Target, a DUF3885 domain-containing protein from Bacillota: MLLEKVSQTLNRIGNERLQLPIFYESPIALRFETGDPSLDIFLDKTHLNPKYLRSAFWRVSFLYEKIAPFDTLLWVLYRTPDLETDVTAIIDRFCTLTHLPSPAEVYQQEVATSDEEPMTRIFLLWDMRQTPPLIAPLLKGILSADFKGFRELSSAVFFFDTERHLLFHPYDDRGADVVAAQTETIRFLYQDCKNWLLSYDFERMKAIFEA

Starting design, a 94-residue minibinder: MSKLKKLAIAALNSDDDDVYEAALREYERRIRGGGSDDDEFLRDFDDRMGRELREEIEKDPDNKELRKKFARALLNHVFFIEGDSSEDYEEYRR

The site on the target had two neighboring parts. One was a helical face where the aromatic Phe57, Trp58 and Phe62 lay between the charged Arg54 and Glu65. The other comprised the loop residues His99 and Leu134, with a helical stretch from Ile135 to Lys140. The binder's helix 3 met the first part, helix 6 met the second, and helix 5 spanned both.

Every structure and outcome described here came from a computational prediction, and binding was never measured.

## Trial 1: His77Lys

His77Lys, in binder helix 5, was predicted to be very harmful compared with the starting design. The histidine had rested against target Phe57 and formed a hydrogen bond with target Ser61. With lysine, the binder could not be placed reliably on the target. A flat ring with polar nitrogens can suit an aromatic neighbor and a hydroxyl at once, whereas a flexible, charged chain probably fitted this spot poorly. The starting design remained the running best.

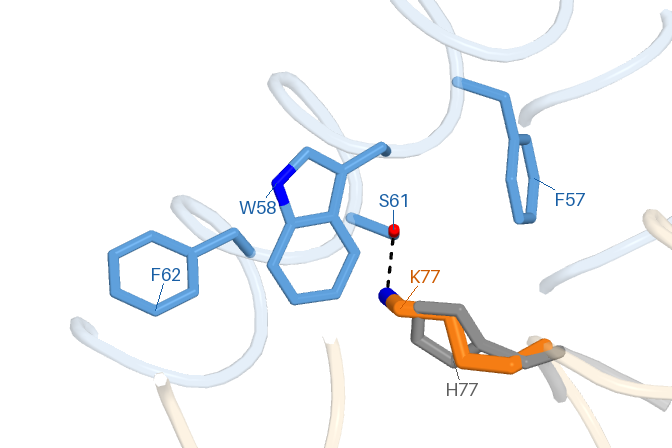
His77Lys is shown with the old side chain in gray, the new one in orange, and target Phe57, Trp58, Ser61 and Phe62 in blue. Dashes in these pictures mark polar contacts in a single prediction; the text follows the consensus of the predictions, so the two can differ.

## Trial 2: Asp47Phe

With Asp47Phe, in binder helix 3, predicted binding was essentially unchanged. Neither side chain made a lasting contact with the target, which likely explains why so large a change in chemistry mattered so little. The mutation was not kept.

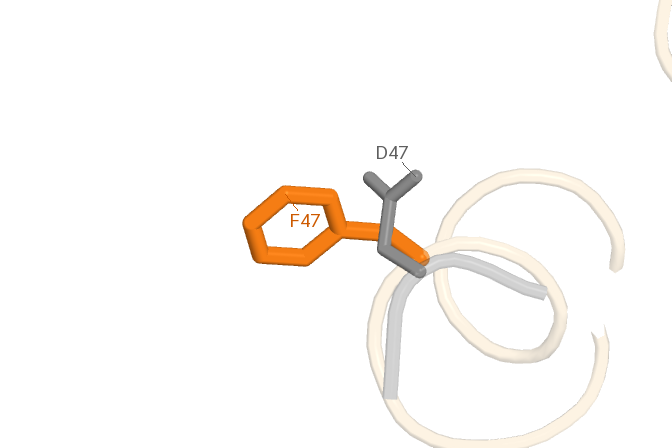
Asp47Phe is shown with no target residue near enough to be drawn.

## Trial 3: Lys69Arg

Lys69Arg, in binder helix 5, was favored by the calculation. The lysine had only grazed target Glu65, but arginine formed a hydrogen bond to that residue's backbone. Its broad guanidinium group offers donors in several directions, which may have put the backbone within reach. The gain came despite the loss of a hydrogen bond between the backbone of binder Phe80 and target Lys140. This variant became the running best.

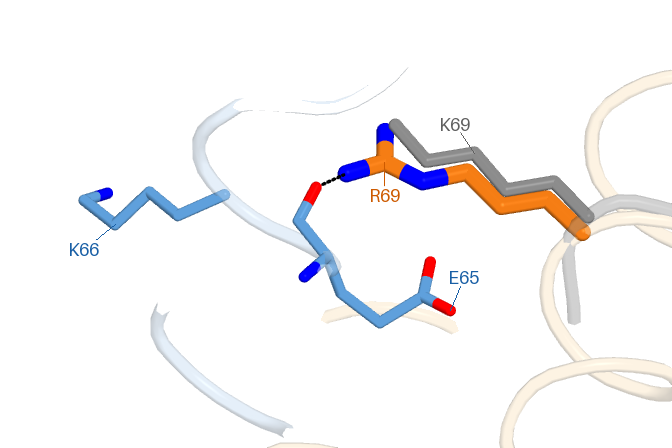
Lys69Arg is shown beside target Glu65 and Lys66.

## Trial 4: Phe45Tyr + Phe80Tyr

Phe45Tyr + Phe80Tyr was expected to reduce affinity sharply. In the running best, Phe45 of helix 3 brushed target Trp58, while Phe80 of helix 5 nestled among target Arg54, Phe57 and Lys140. The variant gave no trustworthy model of the complex.

Each mutation added a hydroxyl, a group that is costly to bury without a hydrogen-bond partner. The more enclosed position 80 was a plausible source of trouble, but neither mutation was tested alone. Both were discarded.

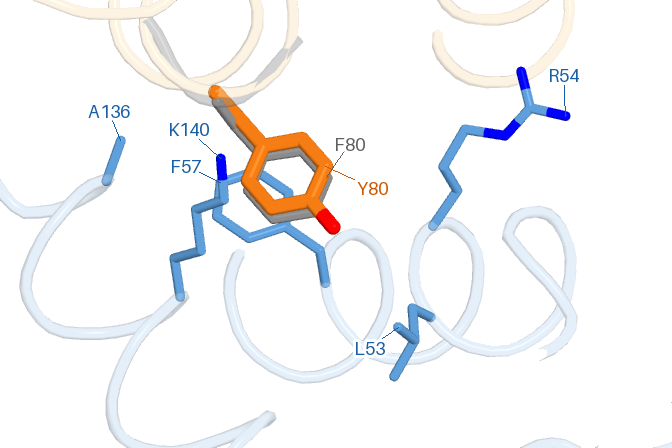
Phe80Tyr is shown among target Leu53, Arg54, Phe57, Ala136 and Lys140.

## Trial 5: Phe41Glu + Arg69Lys

Phe41Glu + Arg69Lys was disfavored by the calculation. Phe41, in binder helix 3, had lain against target Arg54 and Phe57. Glutamate stayed against Arg54 and formed a salt bridge with it, but gave up Phe57. Meanwhile, Arg54 lost its salt bridge to binder Asp38 and its hydrogen bond to the backbone of binder Asp37. At binder position 69, the restored lysine no longer held target Glu65.

Trial 3 suggested that the return to lysine bore some of the cost, leaving the glutamate's share uncertain. The running best kept Phe41 and Arg69.

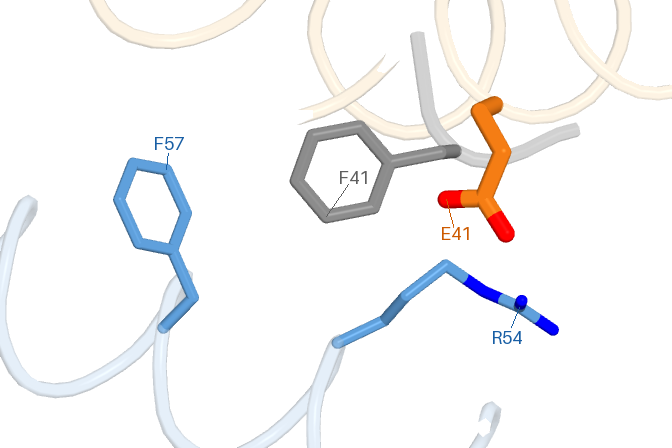
Phe41Glu is shown next to target Arg54 and Phe57.

## Trial 6: Met1Arg + Phe79Leu

With Met1Arg + Phe79Leu, predicted binding was improved. Binder position 1, in a loop, did not engage the target before or after. In helix 5, Phe79 had leaned on target Leu134. Leucine preserved that contact and also reached target Ala136, against which binder Asn76 now settled too.

A smaller, branched side chain may have let the helix sit more snugly. That made Phe79Leu the likelier contributor, although its effect was not isolated. Both mutations were carried forward.

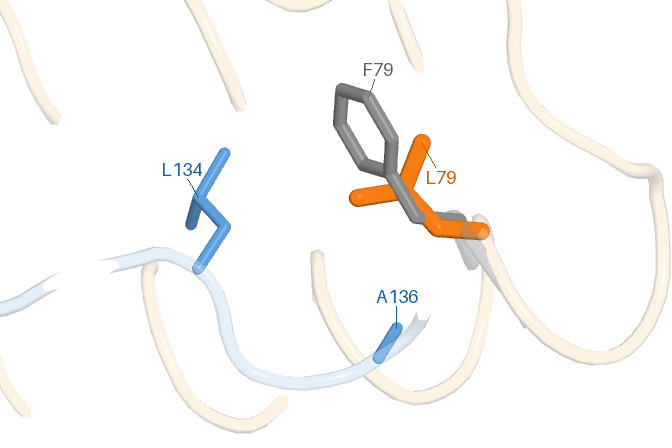
Phe79Leu is shown with target Leu134 and Ala136.

## Trial 7: Asp84His

Asp84His, in a binder loop, was predicted to be harmful. In the running best, the aspartate only skimmed target His99 and Pro137. Histidine pressed against both and hydrogen-bonded to His99, while binder Arg93 gained a hydrogen bond to the His99 backbone. These added contacts did not explain the result, a reminder that a busier interface need not be a better one. Asp84 was retained.

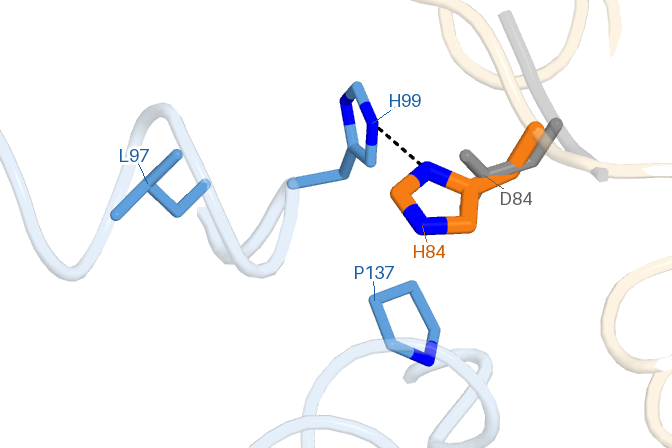
Asp84His is shown near target Leu97, His99 and Pro137.

## Trial 8: Tyr89Leu

Tyr89Leu, in binder helix 6, reduced predicted binding. The tyrosine had stretched across target His99, Leu134 and Pro137, whereas leucine reached only His99. Binder Arg93 again bonded to the His99 backbone, but this apparently could not replace the surface that the ring had covered. The running best stayed as it was.

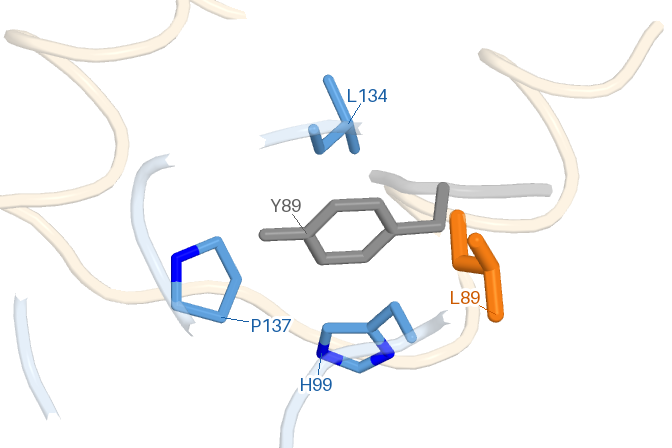
Tyr89Leu is shown with target His99, Leu134 and Pro137.

## Trial 9: Tyr89Thr

Tyr89Thr, at the same position, was expected to reduce affinity as well. Threonine touched target His99 and hydrogen-bonded to it, and the bond from binder Arg93 to that residue's backbone appeared once more. Yet the contacts from position 89 to target Leu134 and Pro137 were gone. Since a nonpolar and a polar replacement lost the same partners, tyrosine's size and reach were probably what mattered. Tyr89 was kept.

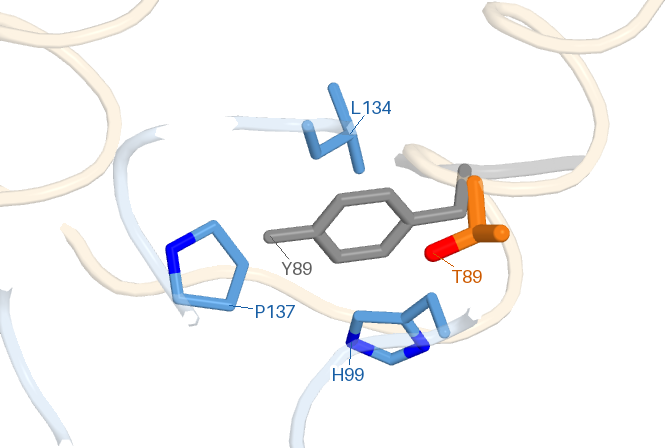
Tyr89Thr is shown beside target His99, Leu134 and Pro137.

## Trial 10: Met49Ala

Met49Ala was strongly disfavored by the calculation. From a binder loop, the methionine had extended onto target Phe62 and Glu65. With alanine, no dependable bound arrangement emerged. A lone methyl group presumably could not span the distance to the aromatic ring, and the mutation was dropped.

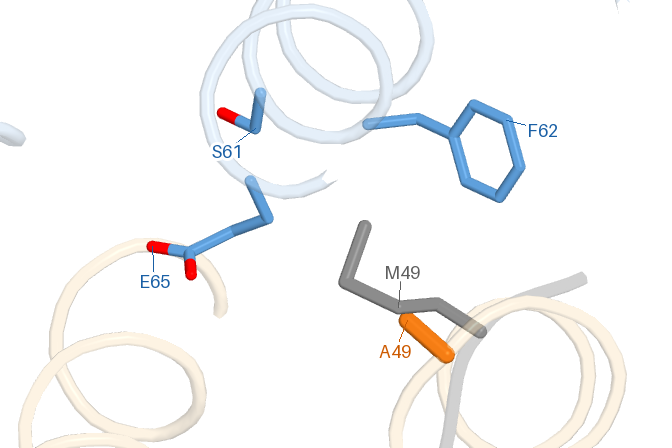
Met49Ala is shown with target Ser61, Phe62 and Glu65.

## Trial 11: Ala73Phe

With Ala73Phe, in binder helix 5, predicted binding was greatly reduced. The alanine had sat directly against target Glu65, and after the change the binder's placement became uncertain. An alanine at an interface often marks a close approach between helices, so there was probably no room for a phenyl ring. Ala73 stayed in the running best.

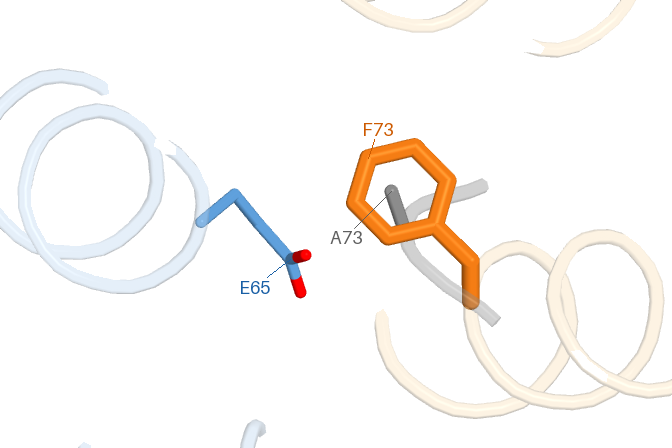
Ala73Phe is shown next to target Glu65.

## Trial 12: Met49Glu

Met49Glu was predicted to be very harmful. In place of the methionine that had met target Phe62 and Glu65, glutamate left the complex poorly defined, as alanine had. It offered more length than alanine, but would have brought a negative charge near an aromatic ring and another carboxylate. Together, the two variants suggested that this loop position needed both reach and nonpolar character. Met49 was retained.

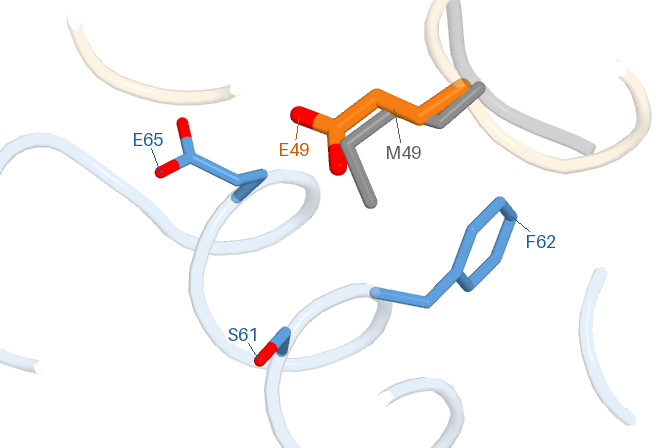
Met49Glu, superimposed on the earlier design's pose, is shown with target Ser61, Phe62 and Glu65.

## Trial 13: Asn76Trp

Asn76Trp, in binder helix 5, was expected to reduce affinity severely. The asparagine had hydrogen-bonded to the backbone of target Ile135 and Ala136 while fitting closely against Ala136. The tryptophan variant could not be positioned with any certainty. A compact amide can both donate and accept hydrogen bonds along a backbone, and the bulky indole likely broke that pairing and crowded its neighbors. The mutation was set aside.

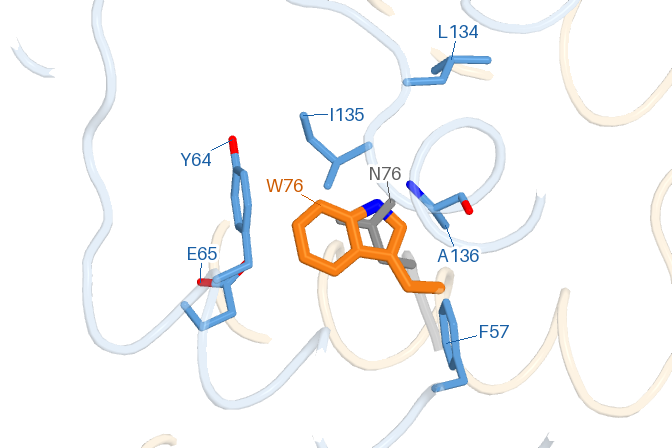
Asn76Trp is shown among target Phe57, Tyr64, Glu65, Leu134, Ile135 and Ala136.

## Trial 14: Asp38Glu

Asp38Glu, in binder helix 3, was predicted to be helpful. The aspartate had formed a salt bridge with target Arg54, whereas the longer glutamate had no persistent partner on the target. The backbone of binder Asp37 also lost its hydrogen bond to Arg54.

In exchange, binder Ile81 came to rest against Arg54, and binder Arg93 bonded to the backbone of target His99. The benefit may have come indirectly, through a small shift of the interface. The Arg93 bond was a doubtful explanation by itself, since it had also appeared in disfavored variants. This design became the running best.

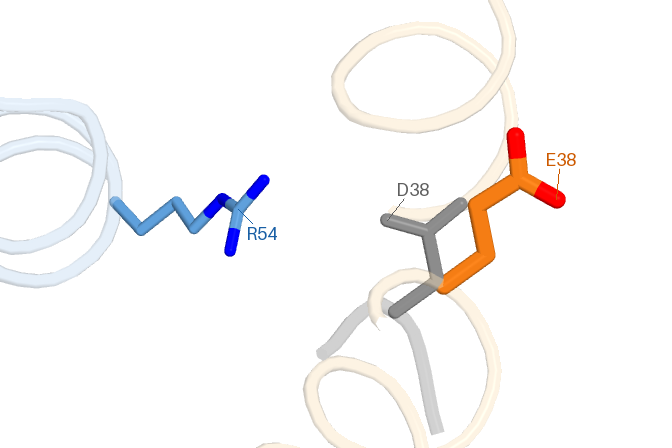
Asp38Glu is shown with target Arg54.

## Trial 15: Phe41Ile + Asp84Leu

Phe41Ile + Asp84Leu was heavily disfavored by the calculation. Binder Phe41 had covered target Arg54 and Phe57, while the loop residue Asp84 lay at the fringe of target His99 and Pro137. The variant yielded no reliable complex. Isoleucine may have been a poor substitute for a flat ring, or leucine may have disturbed a loop suited to a small polar residue, and the two effects could not be separated. Neither mutation was kept.

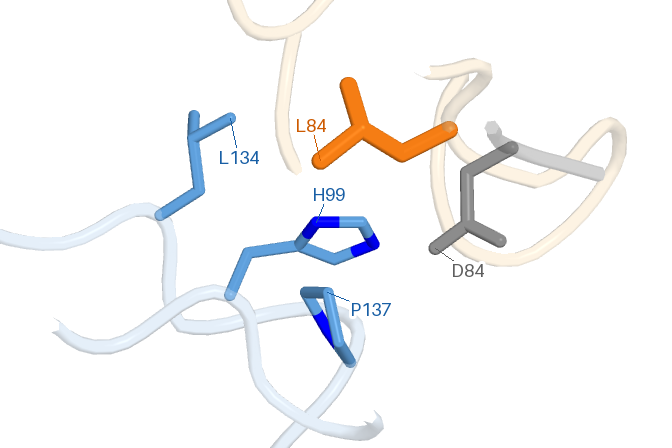
Asp84Leu is shown near target His99, Leu134 and Pro137.

## The resulting design

The best design overall: RSKLKKLAIAALNSDDDDVYEAALREYERRIRGGGSDEDEFLRDFDDRMGRELREEIEKDPDNKELRKRFARALLNHVLFIEGDSSEDYEEYRR

It carried Met1Arg + Asp38Glu + Lys69Arg + Phe79Leu. Its predicted binding was greatly improved over the start, and its interface was modelled with confidence.

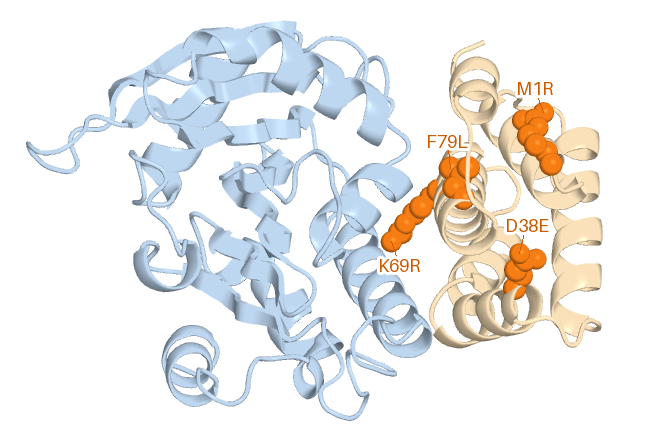
The whole final complex is shown with the target in pale blue, the binder in pale orange, and side chains that differ from the start as orange spheres.

## What this target wants from a binder

Along the target's aromatic helix, the predictions favored a long nonpolar side chain at binder position 49 against Phe62, and histidine at 77 against Phe57. Beside target Glu65, they favored a small residue at 73 and arginine at 69, which made both a backbone hydrogen bond and a salt bridge in the final model. Binder Phe41 and Phe80 covered target Arg54 and Phe57, although their replacements were only tested alongside other mutations.

On the other part of the site, the predictions favored a small amide at binder position 76 for the backbone of target Ile135 and Ala136, and a large aromatic at 89 across target His99, Leu134 and Pro137. Leucine at 79 probably suited target Leu134 and Ala136. At the margins, glutamate was preferred to aspartate at binder position 38, and aspartate to histidine at 84.

The calculations argued against bulk at binder positions 73 and 76, shorter side chains at 49 and 89, an acid at 49 and lysine at 77. Extra hydrogen bonds and salt bridges were unreliable guides on their own, and the favored designs preserved the close fit around target Phe57, Phe62 and Leu134.